Mutations in a nanobody designed against Leptospira glyoxalase

The target was a glyoxalase from Leptospira: MIKFNQVMLYVNDQKRIADFWVNHFGYKVEGREEYGETFAIILSDGRPNSTKLVLQNKAAVAAANPDMNLGTPSILLSTDENIDALYKRLKEEKIAVGDMVNFPNGKKVFNFPDFEGNYFAIIED

The starting binder was a 122-residue nanobody: EVQLVESGGGLVQPGGSLTLSCAASGSNFRFYDMAWYRQAPGKKRELVAGIISDGSLNYMDSVKGRFTISRDNAKNSVYLQMNSLRAEDTAVYYCAAFNIALLILYGELGYWGQGTLVTVSS

The site consisted of target strands and adjoining loops, with residues numbered sequentially along each chain rather than by an antibody scheme. In the starting model, the target loop at P104 and N105 was cradled by binder D33 and A35 (CDR1), L47 (framework), and I52 and N58 (CDR2). Framework Y37 hydrogen-bonded to the backbone of target N102, while CDR3 lay across a largely hydrophobic strand surface that included target V101, F103, V109 and A121. All structures and binding outcomes were computed, and none was checked by experiment. Mutations always refer to the binder, and each variant was built on and compared with the best design so far.

I104->L was flagged as roughly unchanged in predicted affinity. This CDR3 isoleucine had no steady target contact, whereas leucine rested against target S74, I75 and A121. The added contacts brought no clear benefit, and isoleucine was kept.

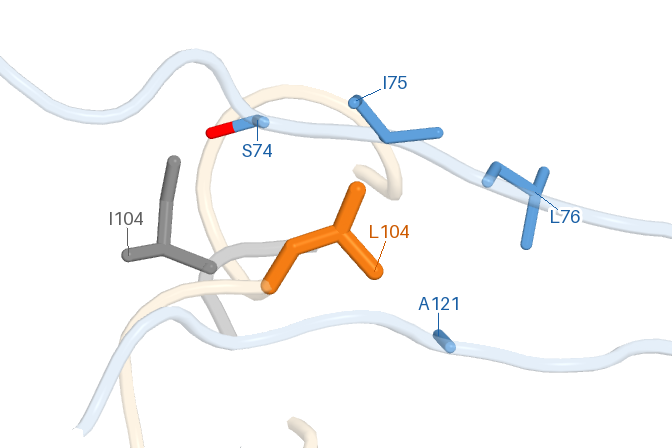
I104->L is shown with the old side chain in gray, the new one in orange, and target S74, I75, L76 and A121 in blue. Throughout, dashed lines are the polar contacts of just the one model drawn; only those that persist from model to model count as bonds in the text.

With A35->V + I52->M, the binder was predicted to hold the target far less firmly. Both original residues had lain against target P104, with binder I52 also reaching target N105, and the variant could not be placed with confidence. A branched valine or a longer methionine may have crowded the loop, but their effects were not separated. Neither was kept.

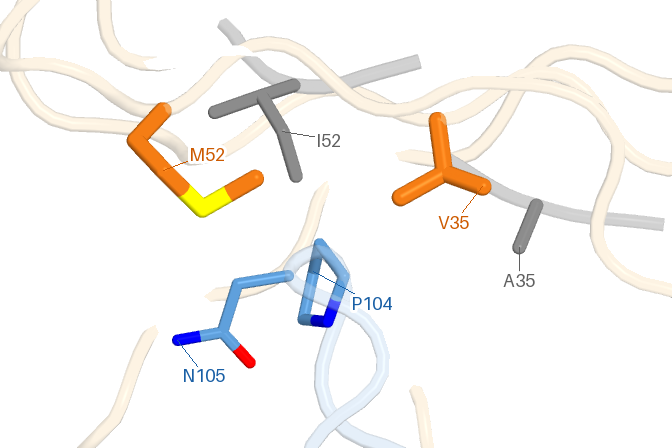
A35->V + I52->M is shown with target P104 and N105.

Against the best design so far, I52->T + D54->G likely tied on predicted binding. The smaller, polar threonine gave up contact with target P104 and N105, while CDR2 position 54 had no steady contact in either form. Binder L47 also lost target P104, and binder L105 lost target S74. These contacts appeared dispensable in this combination, but the starting design stayed in place.

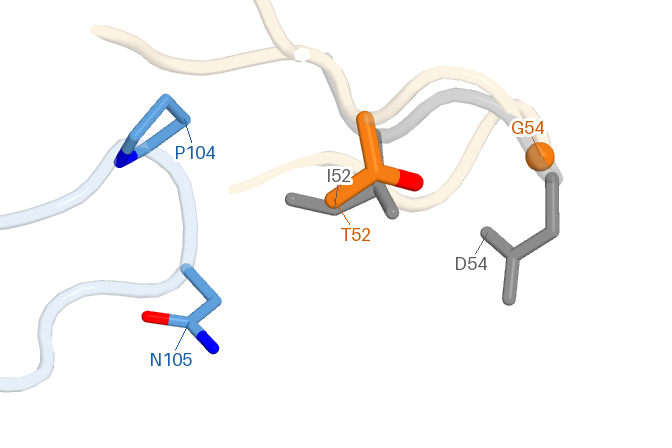
I52->T + D54->G is shown with target P104 and N105.

Under F98->G, predicted affinity went up. The CDR3 phenylalanine had pressed against target V101, F103 and P104; glycine made no steady contact, and the pose shifted. Binder D33 gained target F103, and binder L103 gained target V101 and V109. Binder N58 lost its hydrogen bond to the target P104 backbone, while binder L105 and Y106 lost their packing against target S74 and Y119, respectively. Removing the ring may have let CDR3 settle more favorably on the strands. This variant became the best design so far.

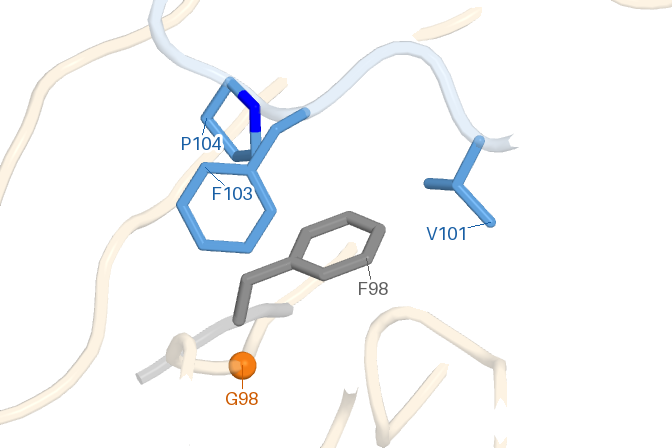
F98->G is shown with target V101, F103 and P104.

The effect of I104->L + L109->D on modelled target engagement was a large reduction. In the shifted pose, binder I104 had nestled among target S74, L76, Y119, F120 and A121, with a backbone hydrogen bond to target N111. Binder L109, also in CDR3, had covered target F103 and P104. No reliable pose emerged for the variant. Placing a charge against those nonpolar rings could have been costly, although either mutation might have been responsible, and both were dropped.

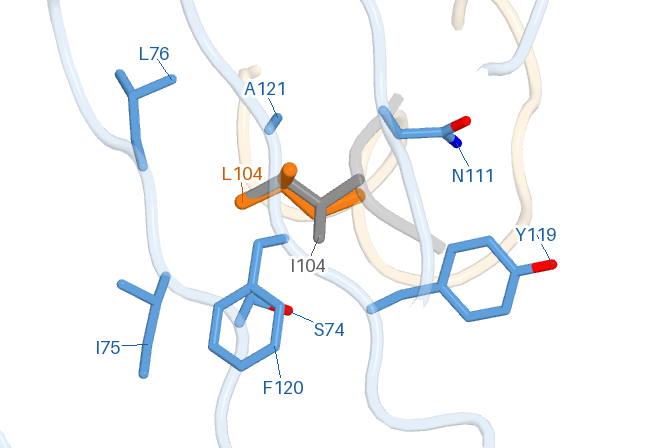
I104->L is shown with target S74, I75, L76, N111, Y119, F120 and A121.

What G50->L did to predicted binding was weaken it greatly. This CDR2 glycine had only grazed target P104, and with leucine the binder's placement became uncertain. Having no side chain here probably left room for the target proline, so a position with little contact could still matter. Glycine was retained.

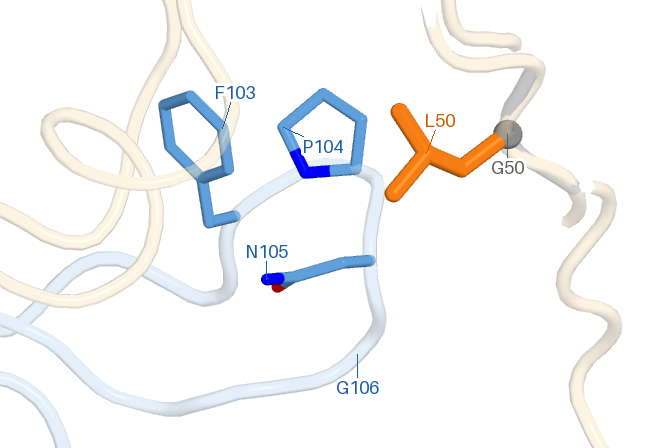
G50->L is laid onto the earlier design's pose, beside target F103, P104, N105 and G106.

D33->R was flagged as sharply lower in predicted affinity. The CDR1 aspartate had leaned on target F103 and P104, and the arginine variant yielded no dependable model of the complex. The mutation both lengthened the side chain and reversed its charge, and either change might have disturbed the fit beside the loop. It was discarded.

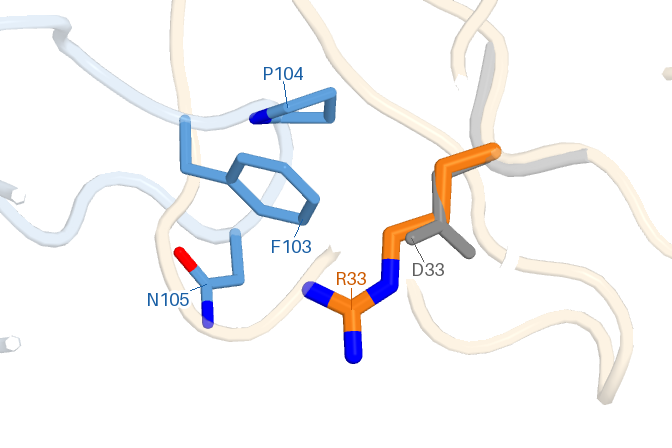
D33->R is laid onto the earlier design's pose, beside target F103, P104 and N105.

With I100->Y, the binder was expected to hold the target less firmly. The CDR3 isoleucine had sat against target L76 and F103. Tyrosine kept both, reached target I123 and hydrogen-bonded to target N105, so the contacts alone did not explain the decline. This hydrophobic patch may have suited the shape of isoleucine better, and isoleucine stayed.

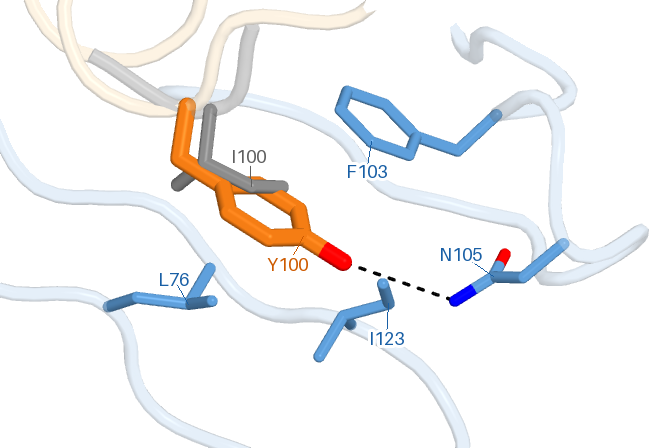
I100->Y is shown with target L76, F103, N105 and I123.

Against the best design so far, L105->R likely won on predicted binding. The CDR3 leucine had only brushed target S74 and N111, and arginine made similarly light contact with target N111 and Y119. Elsewhere, binder L109 gained packing against target V101. A charged side chain may have suited this lightly engaged position better than a hydrophobic one, though its direct contacts offered little explanation. The mutation was carried forward.

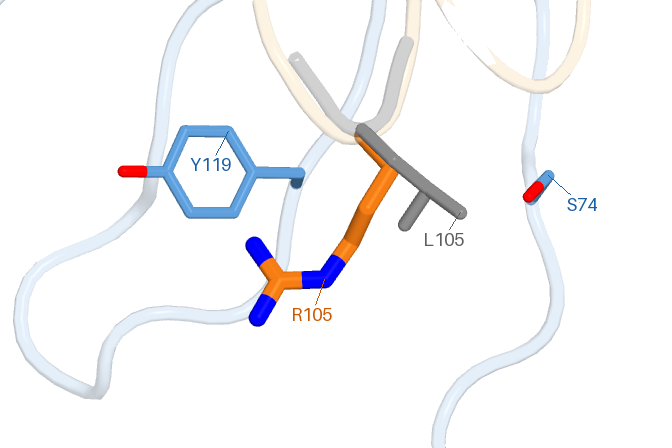
L105->R is shown with target S74 and Y119.

Under G50->L + G98->Y, predicted affinity fell steeply. The two glycines had made only glancing contact, with target P104 and F103 respectively. Both new side chains pressed on target P104, and tyrosine hydrogen-bonded to the target N102 backbone. However, binder A35 and L47 lost target P104, and binder N58 lost target N105. The added bulk seemed to displace the loop from its cradle, and both glycines were kept.

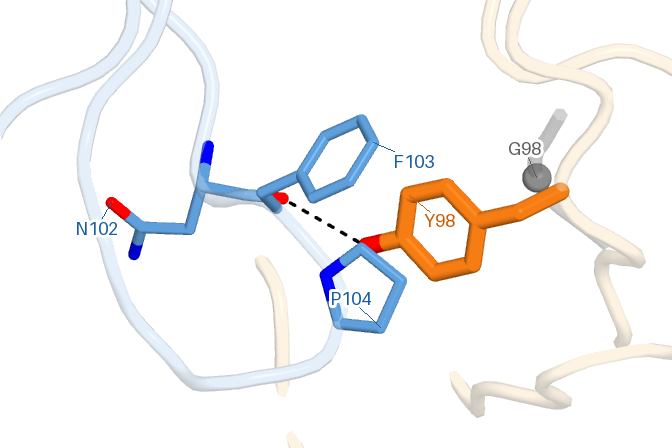
G98->Y is shown with target N102, F103 and P104.

The effect of I100->P was to reduce modelled target engagement. Proline preserved the contact with target F103 but lost the one with target L76, and binder L109 came away from target P104. Its shorter reach and constrained backbone probably fitted this part of CDR3 less well. The mutation was not adopted.

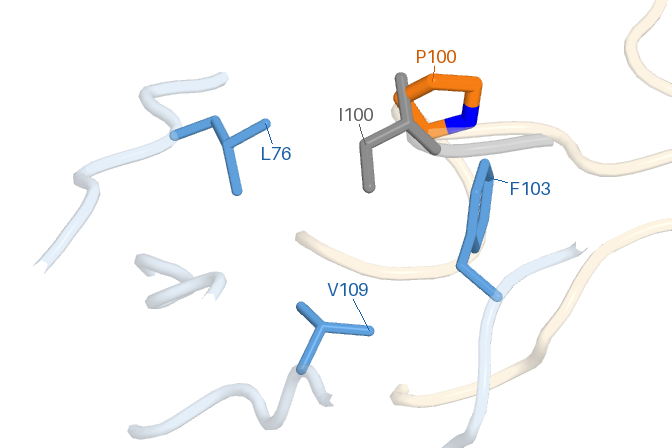
I100->P is shown with target L76, F103 and V109.

I104->F + G107->Y weakened predicted binding severely. Binder I104 had fitted against target S74, L76, F120 and A121 and bonded through its backbone to target N111, while binder G107 had skimmed target D99, V101 and N111. The variant gave no trustworthy pose. Either aromatic ring might have been too large for its place in CDR3, and the pair was rejected.

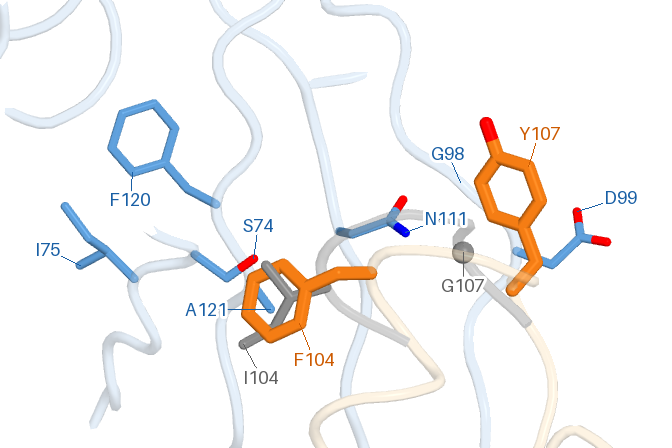
I104->F + G107->Y is shown with target S74, I75, G98, D99, N111, F120 and A121.

A35->R + G50->S was flagged as far lower in predicted affinity. Binder A35 had supported target P104, with binder G50 just touching it, and the mutated complex could not be modelled confidently. A long, charged arginine seemed a poor match for the space around the proline, although serine could also have contributed. Neither mutation was kept.

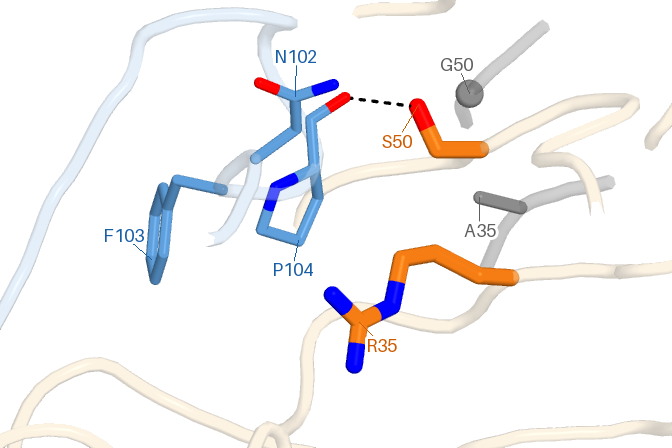
A35->R + G50->S is shown with target N102, F103 and P104.

With I52->A + N99->D, the binder was predicted to hold the target more firmly. Alanine gave up the isoleucine's packing against target P104 and N105, while CDR3 position 99 only grazed target F103 before and after. Binder N58 regained its hydrogen bond to the target P104 backbone and moved its packing from target N105 to G106. Binder L47 lost target P104, and binder L109 lost target F103. Trimming position 52 may have let the loop approach binder N58, but the new charge might also have helped. Both mutations were carried forward.

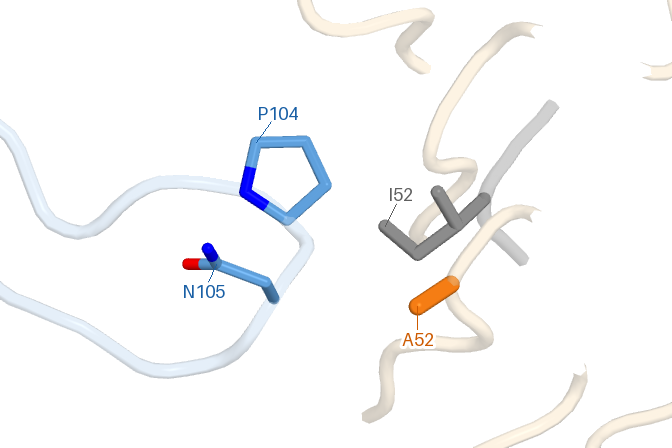
I52->A is shown with target P104 and N105.

Against the best design so far, M34->E + G107->S likely lost on predicted binding, and by a wide margin. CDR1 position 34 stayed in faint contact with target P104. Binder position 107 exchanged a light touch on target V101 and N111 for one on target G98, D99 and N111. These small changes did not explain the loss. Position 34 usually points into a nanobody's core, where a charge would be unfavorable, but serine might also have restricted CDR3. Both were dropped.

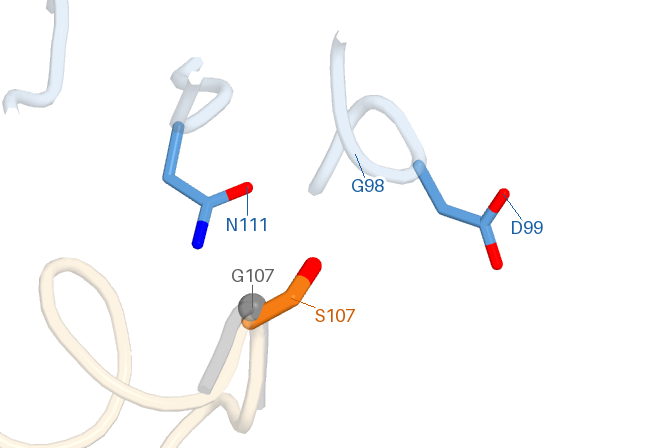
G107->S is shown with target G98, D99 and N111.

Under I104->L, now made alone on the best design so far, predicted affinity dropped sharply. Leucine retained target S74, F120 and A121 and the backbone hydrogen bond to target N111, but traded target L76 for I75. Binder L103 also lost target F103. The same mutation had been neutral in the starting design, where isoleucine lacked steady contact, suggesting that side-chain branching mattered once this residue was seated on the strands. Isoleucine was retained.

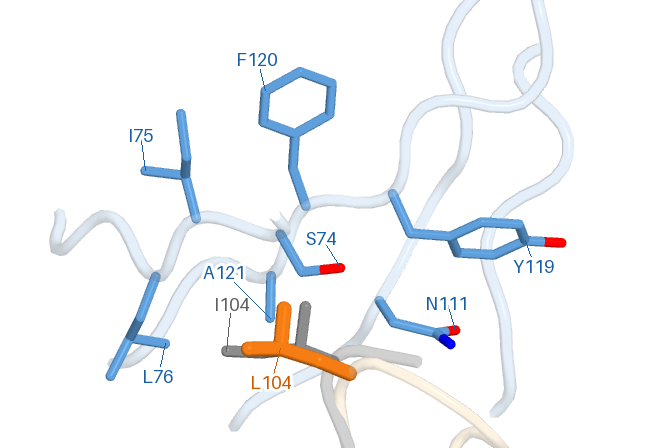
I104->L is shown with target S74, I75, L76, N111, Y119, F120 and A121.

The effect of D33->Y + L109->Y on modelled target engagement was a steep reduction. Binder Y33 packed against target F103, P104 and N105, which aspartate had by then only brushed. Binder Y109 kept the leucine's contacts with target V101 and P104, adding target F103 and a hydrogen bond to the target N102 backbone. Binder L47 lost target N102. The mostly richer contacts did not account for the result, although crowding around the loop was possible. The pair was set aside.

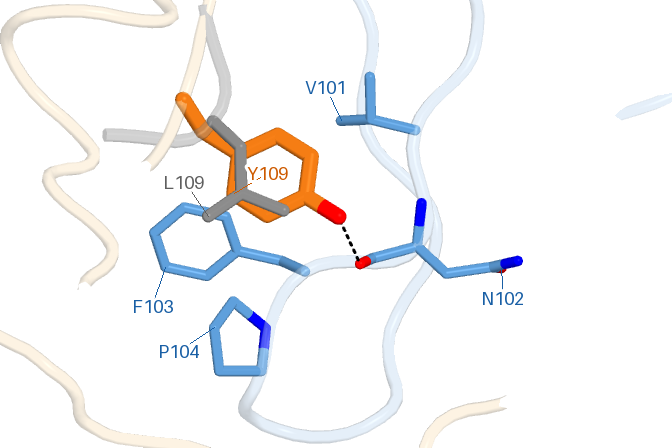
L109->Y is shown with target V101, N102, F103 and P104.

Y106->H left predicted binding about as it was. Both rings at this CDR3 position made only marginal contact with target N111, consistent with a peripheral role. Tyrosine was kept.

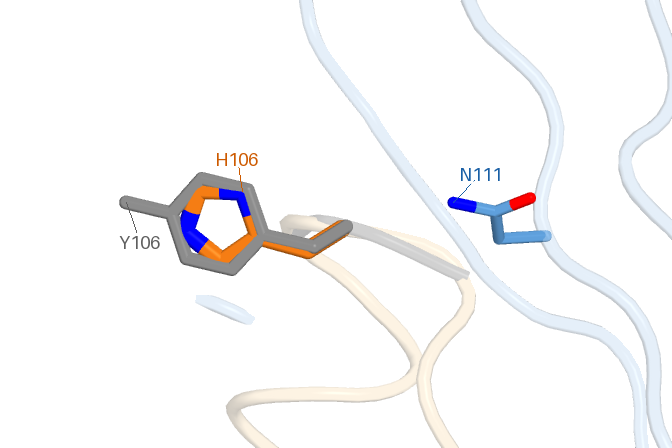
Y106->H is shown with target N111.

The best design overall carried I52->A + F98->G + N99->D + L105->R. It had a confidently modelled interface and ranked far above the start in predicted binding.

Its sequence was: EVQLVESGGGLVQPGGSLTLSCAASGSNFRFYDMAWYRQAPGKKRELVAGIASDGSLNYMDSVKGRFTISRDNAKNSVYLQMNSLRAEDTAVYYCAAGDIALLIRYGELGYWGQGTLVTVSS

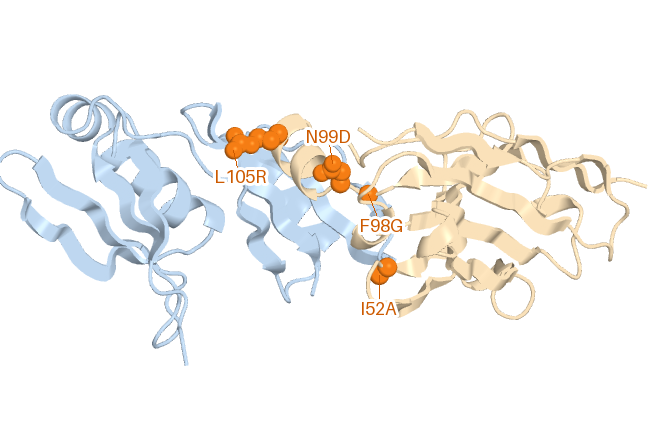
The whole final complex is shown with the target in pale blue, the binder in pale orange, and side chains that differ from the start as orange spheres.

Taken together, the predictions favored aliphatic CDR3 side chains on the target's strands. Binder I100 covered target L76 and F103, binder L103 covered target V101, F103 and V109, and binder I104 met target S74, L76, F120 and A121. The backbones of binder L103 and I104 hydrogen-bonded to target N111, and binder L109 bridged target V101 and P104. Isoleucine was preferred over the alternatives tried at binder positions 100 and 104 in this pose. Arginine was preferred to leucine at binder position 105, and in the final model it hydrogen-bonded to target S74 and the target T72 backbone.

Around the target's P104 loop, the predictions favored room and backbone hydrogen bonds. Binder A35 supported the proline, binder Y37 bonded to the backbone of target N102 while binder L47 packed against that residue, and binder N58 bonded to the backbone of target P104 and N105. Glycine was favored at binder positions 50 and 98, whereas binder A52 and D99 were supported only as a pair. The changes to avoid were added bulk around this loop, including arginine at binder position 33, and reshaping of the seated isoleucines. Acidic residues at binder positions 34 and 109 and replacements of binder G107 were also suspect, though tested only in pairs. Extra contacts alone were a poor guide to predicted affinity.